The target was isoprenyl transferase from Treponema denticola.

Target sequence: MSDELKHIAIVMDGNGRWAKKRGLPRSMGHKEGLNTVKRITKAVSDLGIPYITLYIFSTENWKRTEAEVGFLMGLIKQHLKAELKFYADNNIRIEHIGNLSGLPQDIQDEINSVRDKTSAYTGTAIVLGINYGAHDEILRAIKKLNSDELASINEESFSLKLDTGKIPPVDLLIRTGGEKRLSNFLLWQSAYAELYFTDTLWPDWTVENLYEAIEDYKKRNRRYGNA

Starting nanobody, numbered sequentially along the chain: EVQLVESGGGLVQAGGSLRLFCAASGFTVSMANVAWLRQAPGKRREWVATITFLGSTYYADSVKDRFTISRDNAKNTVSLQMNSLKPEDTAIYFCARIRGGRDLRSVSGVIYWGQGTQVTVSS

Computed backbone of the complex, before any changes:
């Protein structure tokens, strides 16, 4: 029973639709979505929740146009550089999950730089899902096993081979934007997560909406008292 | 604007009881970590008790089993029931909004301070 909430994971869907509804370029939806990321991660940090994992760029997103992919990568790099003071002020660590080596070199360098610069902070960790997919993650974890490890494998030792490593399992998985599916996000780690789906598009999501999701999480635990 | 206003302080005999109240405005106590801290004459401020946004409670060793922190979400207040009071509990008591995590039990975690209310415990 969890009086604890250690790990929130978010599928941040709806940036493109938000822009389309307003007659704006998709790029403006992605920019507004970053404002939401900052508001929500600040609120999570203030509450003292240890981990928030964000589904930023999936292994399936390479199917987008070269222009959109390039724009998204540039936006990620610019945002990470711009937010170093925010991370320092709030004692926030930055971690990464996904296939780092599959990213452009300047993006790899920026992710590694921000991870290194924030590694000593002891507050909330923001876990960046960039070039992430659970199928790819699991296959990469399997390839890390030697014969001795395979012979003695169990759920705990395999979890340590995943990109998340020692990060605790997901307690609450949120998806904005109306779809009700996991889309290859944290499949192993979410086995017992409470799932929260909302029609609200990501750029429209508020701190009050996050609080509603957390209140819903609290109520579910009480209803399951003898599971 | 975030405000925390304490009340209920006063003079009480050793062994007696007192209940402090903290009225919060500008934020919702059910989605915050709220603490009581105190400053005795000539001493530094010290942490006393915290109630988290999840409802978990924590107490300094010196007050454990004598003090109870609770909240009333409908009134947006946090209270501190203080029983079996001792002269060493004499202090100014502060309500505070505090950071979560490792900072739940420290002065350094305080984000917003109240003005304080005096508690005096006589022999």
């Amino acid at each position: 029973m969890s009086d604890e909430l250690k790990h929130i994971a978010i599928v941040m869907d709806g940036n493109g639709r938000w822009a389309k509804k307003r007659g704006l370029p998709r790029s403006m939806g992605h920019k507004e979505g970053l404002n939401t990321v900052k508001r929500i991660t600040k609120a999570v940090s203030d509450l003292g929740i240890p981990y928030i994992t964000l589904y930023i760029f999936s292994t399936e997103n390479w199917k987008r146009t070269e222009a959109e992919v390039g724009f998204l990568m540039g936006l990620i790099k610019q945002h990470l550089k711009a937010e170093l003071k925010f991370y320092a002020d709030n004692n926030i660590r930055i971690e990464h999950i996904g296939n780092l080596s599959g990213l452009p070199q300047d993006i790899q360098d920026e992710i590694n730089s921000v991870r290194d610069k924030t590694s000593a902070y002891t507050g909330t960790a923001i876990v960046l899902g960039i070039n992430y997919g659970a199928h790819d993650e699991i296959l990469r974890a399997i390839k890390k096993l030697n014969s001795d490890e395979l012979a003695s494998i169990n759920e705990e030792s395999f979890s340590l081979k995943l990109d998340t490593g020692k990060i605790p399992p997901v307690d609450l998985l949120i998806r904005t934007g109306g779809e009700k599916r996991l889309s290859n996000f944290l499949l192993w780690q979410s086995a017992y997560a409470e799932l929260y789906f909302t029609d609200t598009l990501w750029p429209d999501w508020t701190v009050e909406n996050l609080y509603e999701a957390i209140e819903d999480y609290k109520k579910r635990n009480r209803r399951y008292g003898n599971a | 604007e975030v405000q925390l206003v304490e009340s209920g302080g006063g003079l009480v005999q050793a062994g007696g009881s007192l209940r402090l109240f903290c009225a919060a405005s500008g934020f919702t106590v059910s989605m915050a970590n709220v603490a009581w801290l105190r400053q005795a004459p000539g001493k530094r401020r010290e942490w006393v008790a915290t109630i988290t946004f999840l409802g978990s409670t924590y107490y300094a060793d010196s007050v454990k089993d004598r003090f109870t922190i609770s909240r009333d979400n409908a009134k947006n207040t946090v209270s501190l029931q203080m029983n079996s009071l001792k002269p060493e509990d004499t202090a100014i008591y502060f309500c505070a909004r505090i950071r979560g995590g490792r900072d739940l039990r420290s002065v350094s975690g305080v984000i917003y301070w109240g003005q304080g209310t005096q508690v005096t415990v006589s022999s």

All structures and binding changes below were predicted by computation, and none was measured.

## Mutant 1

Predicted binding after M31V/L54N/I98V was about unchanged, so the starting nanobody remained the baseline. In CDR1, the shorter V31 kept target Y211, I214 and E215 but lost L47. In CDR2, N54 gave up packing against target L5 and K218 for a hydrogen bond to the L5 backbone. CDR3 position 98 only grazed target D46 with either side chain.

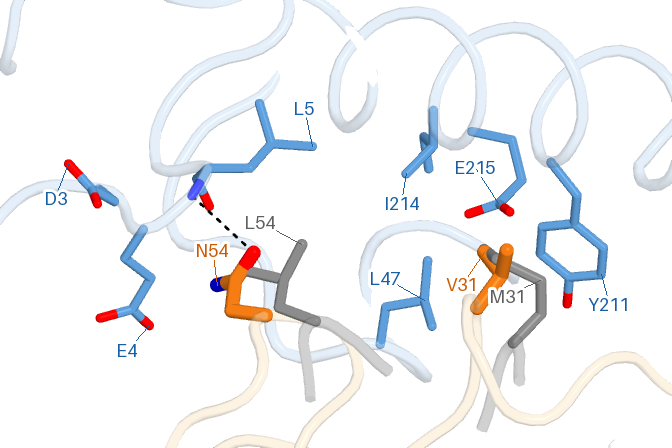
M31V and L54N near target E4, L5, L47 and Y211, with old side chains gray, new ones orange and target residues blue. Throughout, dashed lines are the polar contacts of just the one model drawn; the text goes by what most predictions agree on, which may be fewer bonds.

## Mutant 2

M31V/L54Q/I98V gave essentially unaltered computed binding and was not kept. Glutamine, longer than asparagine, hydrogen-bonded to the target L5 backbone while still resting against E4 and L5. V31 lost target L47 and I214, which new hydrogen bonds, including one from binder R97 to target Y211, may have offset.

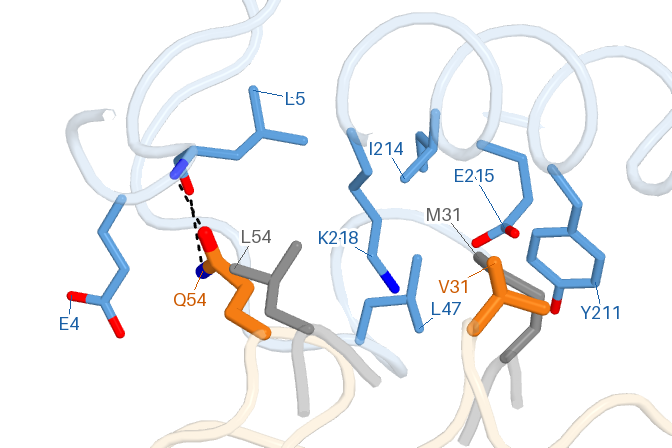
M31V and L54Q with target E4, L5, L47, Y211 and I214.

## Mutant 3

With S30K/L54E applied, binding was expected to stay about level, and the baseline stood. Binder S30 had only brushed target E215, whereas K30 formed a salt bridge with it. E54 hydrogen-bonded to the target L5 backbone but put a negative charge beside target E4, possibly cancelling the gain.

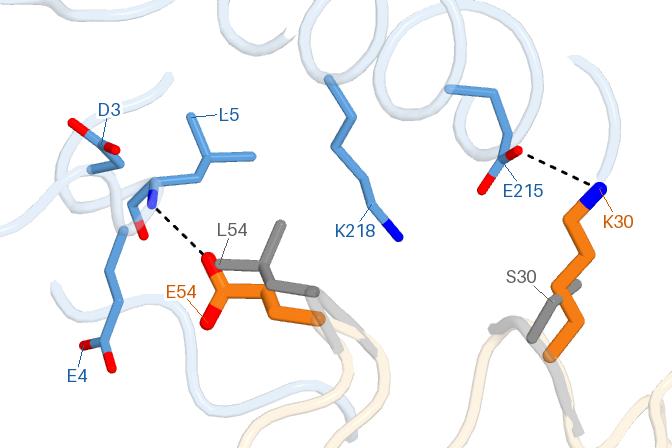
S30K and L54E with target E4, L5, E215 and K218.

## Mutant 4

Predicted binding after I111M improved, making this the new baseline. In CDR3, I111 had made no lasting target contact. The longer, more flexible methionine lay against target D46, and binder L54 also gained target D3. The added packing probably accounted for the benefit.

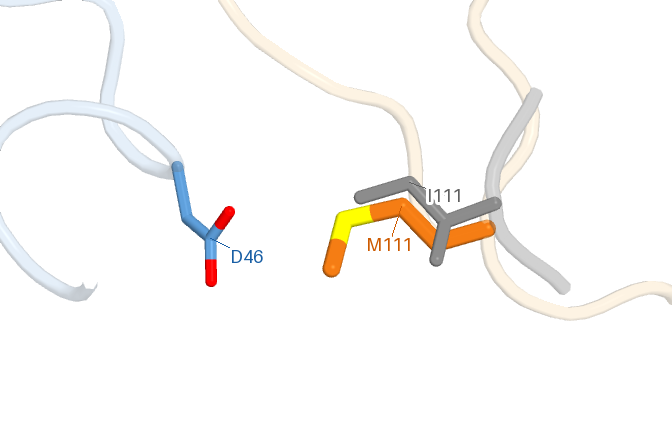
I111M beside target D46.

## Mutant 5

Computed binding for I98V/R105K/M111I was weaker, and the mutant was dropped. Restoring I111 removed the packing against target D46, and binder G100 lost its backbone hydrogen bond to that residue. Binder position 98 still only skimmed the target and 105 had no stable contact, so the reversion was the likeliest cause.

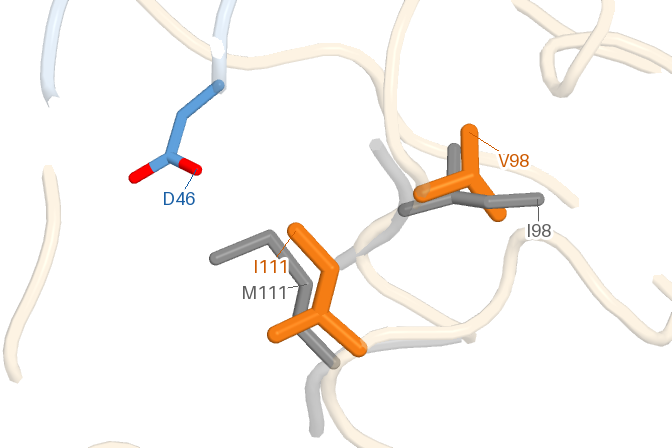
M111I and I98V beside target D46.

## Mutant 6

When T52K/T57I was applied, binding was predicted to weaken, so the baseline held. Neither CDR2 threonine had engaged the target steadily, nor did I57, but K52 formed a salt bridge with target E4. Meanwhile binder S30 lost its hydrogen bonds to target E215 and K218, and binder M31 lost target L47. The new charge pair apparently did not repay the disturbance to CDR1.

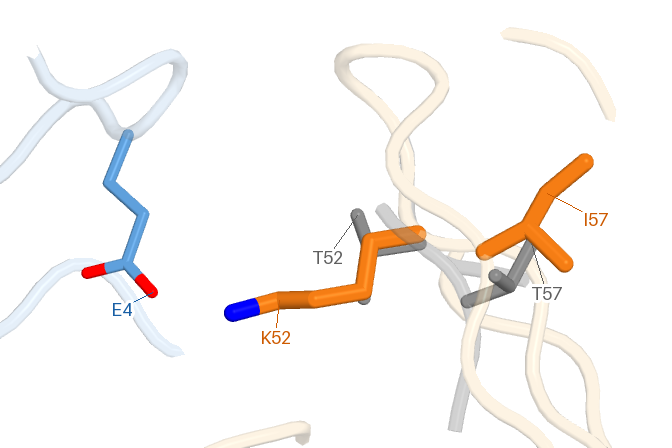
T52K and T57I with target E4.

## Mutant 7

Modelled binding after G100N fell sharply, and the change was discarded. The CDR3 glycine had hydrogen-bonded to target D46, backbone to backbone, whereas N100 only brushed target S45, G48 and G123. Glycine allows close approaches and backbone angles that other residues resist, and the loop probably depended on that freedom.

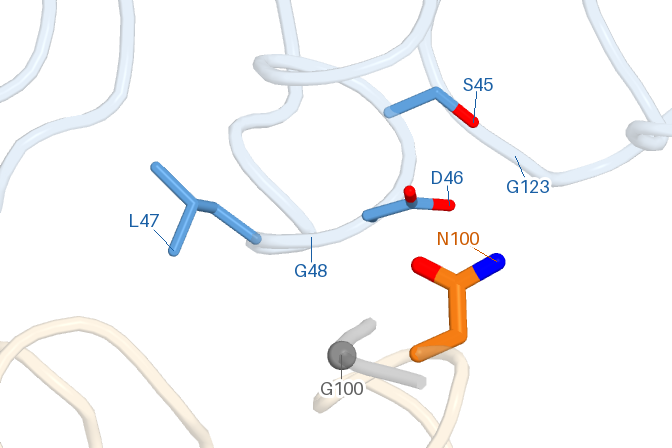
G100N among target S45, D46, L47, G48 and G123.

## Mutant 8

R99H gave weaker computed binding and was not kept. Binder R99 had formed a salt bridge with target D46, despite lying near the positive K42. Histidine instead packed and hydrogen-bonded with target S45 and N90, while binder M31 and F53 lost some hydrophobic contacts. The new bonds seemed a poor trade for the salt bridge and that packing.

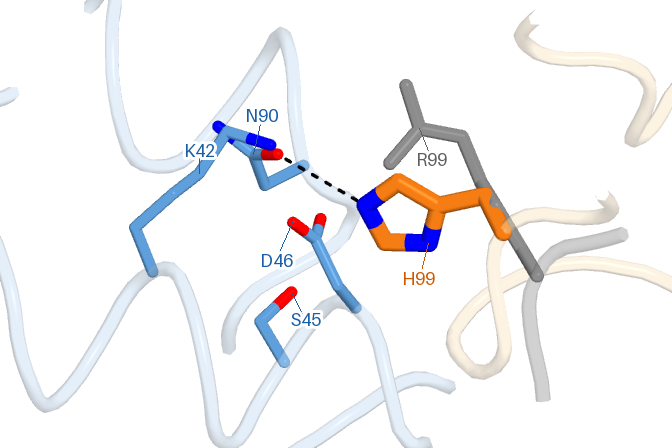
R99H with target K42, S45, D46 and N90.

## Mutant 9

With M31W/G100Q/R102H applied, binding was expected to weaken greatly, and the baseline stayed. Binder M31 had nestled among target L47, Y211, I214 and E215, and binder R102 against target T122. The mutant could not be placed reliably, so no new contacts explained the result, though mutant 7 made the loss of G100 a suspect.

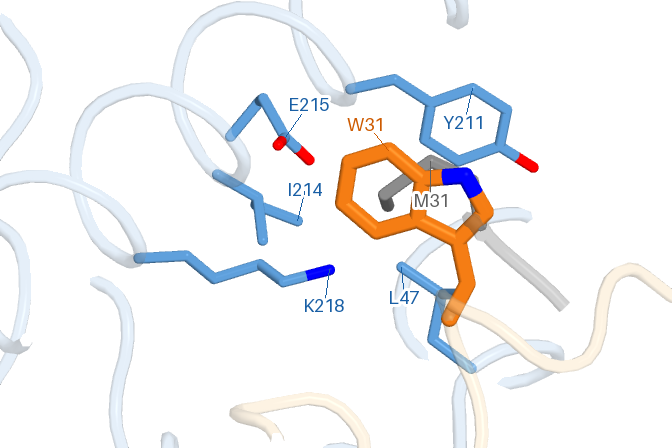
M31W with target L47, Y211, I214, E215 and K218.

## Mutant 10

Predicted binding after T52D/L54N was reduced, and both changes were dropped. Binder L54 had leaned on target D3, E4, L5 and K218, but N54 hardly reached the target, and the hydrogen bonds from binder S30 disappeared. D52, like threonine, found no stable partner. Since L54N had been tolerated in mutant 1, an extra negative charge in a loop facing the target's acidic N-terminus may have contributed.

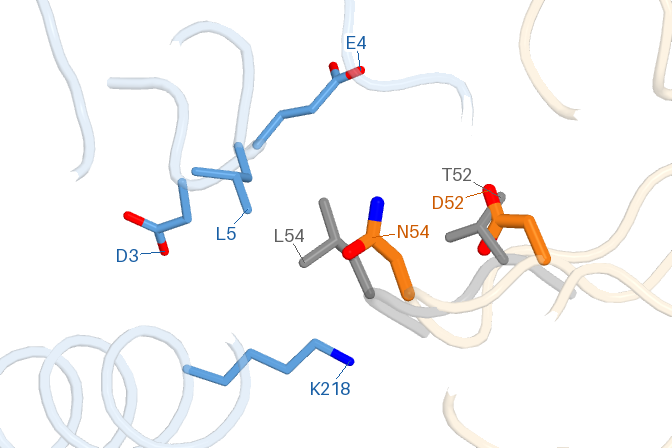
T52D and L54N with target D3, E4, L5 and K218.

## Mutant 11

Computed binding for G101N/L104I was tighter, and this became the baseline. Binder G101 had merely grazed target G48. N101 hydrogen-bonded to the backbone and side chain of target S45, to the N90 backbone and, through its own backbone, to N91. Binder R102 gained a bond to the target D89 backbone, although binder M111 left target D46. Position 104 had no steady contact before or after, so the asparagine's polar network was the probable source of the gain.

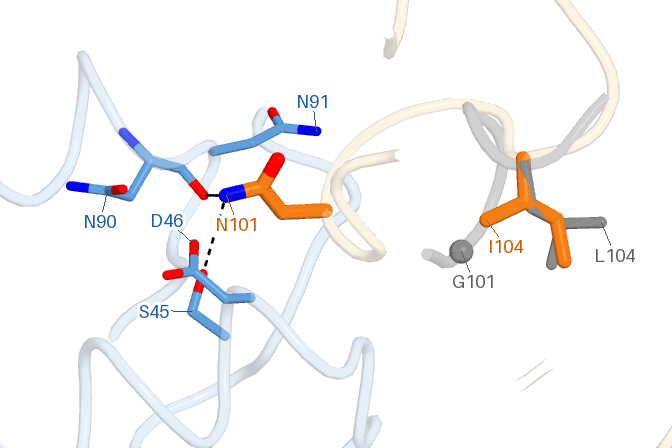
G101N and L104I with target S45, D46, N90 and N91, the old binder superimposed on the new pose.

## Mutant 12

When F53W/G100R/N101Y was applied, binding was predicted to weaken severely, and the mutant was discarded. Binder F53 had sat against target L47, I49 and I214, while G100 and N101 had anchored CDR3 through hydrogen bonds. No dependable pose emerged with these bulkier residues, leaving the cause uncertain, although G100 had again been replaced.

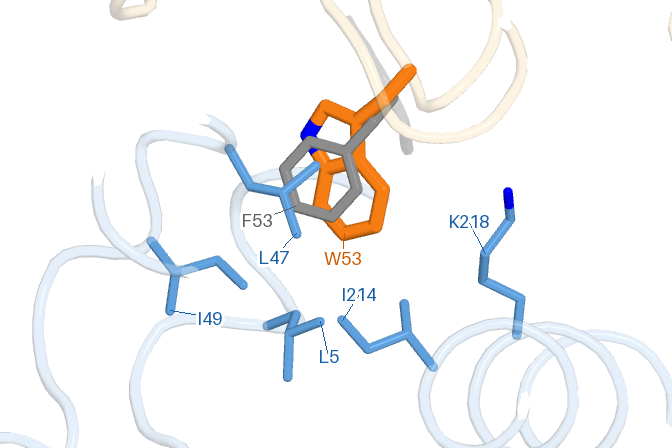
F53W with target L5, L47, I49, I214 and K218.

## Mutant 13

Modelled binding after M31W/N101T was about the same, and the baseline was retained. W31 kept methionine's target partners. T101 exchanged asparagine's hydrogen bonds for packing against target G48, P50 and G123. Binder S30 and G100 also lost their bonds, but binder R99 bonded to target S45 and N90, suggesting an alternative fit of similar quality.

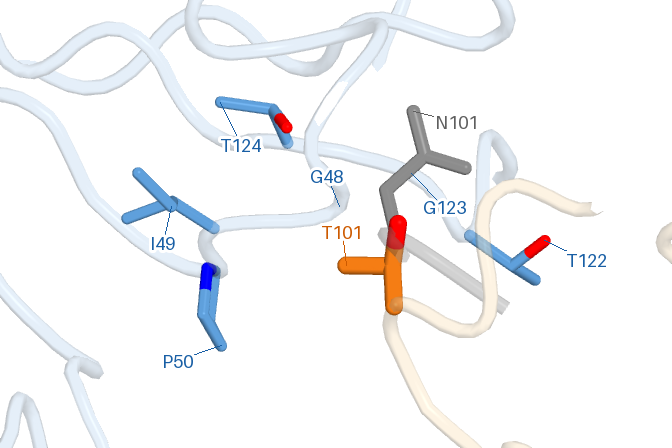
N101T with target G48, P50 and G123, the old binder superimposed on the new pose.

## Mutant 14

L54Q/I98V left computed binding essentially unaltered and was not adopted. Q54 gained the hydrogen bond to the target L5 backbone but lost leucine's contact with K218, and binder F53 came away from target I214. These effects appeared to balance, with binder position 98 still marginal.

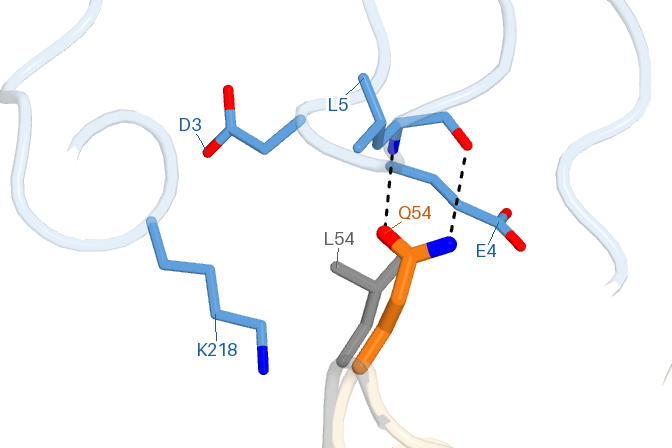
L54Q with target D3, E4, L5 and K218.

## Mutant 15

With M31V/L54Q/N101G applied, binding was expected to weaken, and the baseline stood. Returning to G101 erased that position's bonds to target S45, N90 and N91, and binder R102 lost target D89. V31 shed target L47 and I214, while Q54 again bonded to the target L5 backbone. M31V and L54Q had been tolerated together in mutant 2, which pointed to N101G.

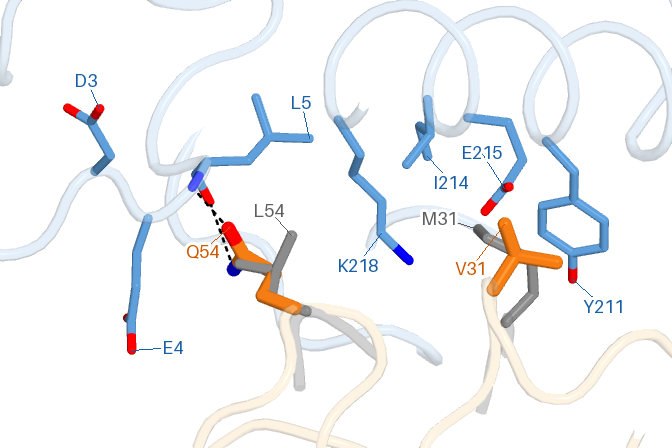
M31V and L54Q with target E4, L5, Y211, I214 and E215.

## Mutant 16

Predicted binding after T28S/L54Q/T57I improved slightly, and the changes were carried forward. Q54 kept leucine's packing against target E4 and L5, lost K218 and added the L5 backbone bond. Binder positions 28 and 57 made no lasting contact in either form. Mutant 14 had shown the same exchange without a gain, so the contacts did not explain the difference.

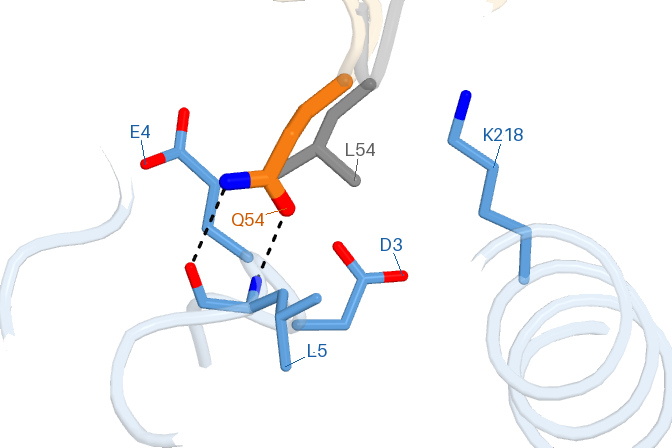
L54Q beside target D3, E4, L5 and K218.

## The resulting design

The best design was mutant 16, which carried T28S/L54Q/T57I/G101N/L104I/I111M relative to the start. Its predicted binding was far better than that of the starting nanobody, and its interface was modelled with confidence.

Final sequence: EVQLVESGGGLVQAGGSLRLFCAASGFSVSMANVAWLRQAPGKRREWVATITFQGSIYYADSVKDRFTISRDNAKNTVSLQMNSLKPEDTAIYFCARIRGNRDIRSVSGVMYWGQGTQVTVSS

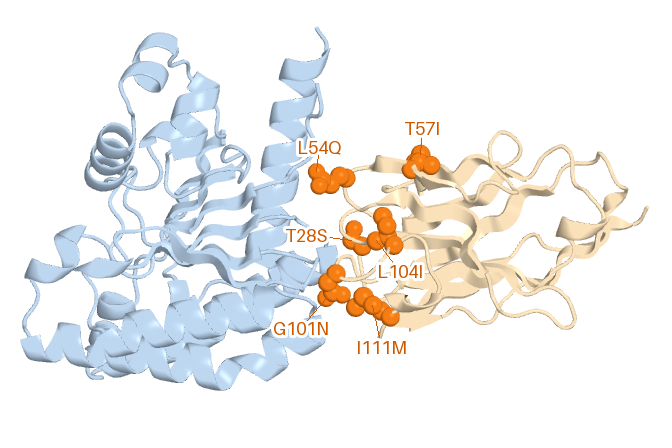
The final complex, with the target pale blue, the binder pale orange and side chains that differ from the start as orange spheres.

## What the predictions favored

In CDR3, the predictions favored glycine at 100, lying against the target D46 backbone, and asparagine at 101, bonding around target S45 and N91. Threonine at 101 held level alongside M31W. Arginine suited binder position 99 better than histidine, and methionine suited 111 better than isoleucine, although its contact with target D46 did not persist.

In CDR1 and CDR2, hydrophobic side chains at 31 and 53 covered the target patch formed by L47, I49, Y211 and I214. Binder position 31 accepted valine or tryptophan in some combinations, while phenylalanine at 53 was never varied alone. Around them, binder S30 hydrogen-bonded to target E215 and K218, and binder N33 to the target L47 backbone. Leucine and glutamine both served at binder position 54, next to target E4 and L5.

The predictions argued most strongly against replacing binder G100, since every mutant that did so fared far worse. They also disfavored both mutants with a charged residue at binder position 52, though each carried another change, and they did not reward new salt bridges that came with nearby repulsion or the loss of existing contacts.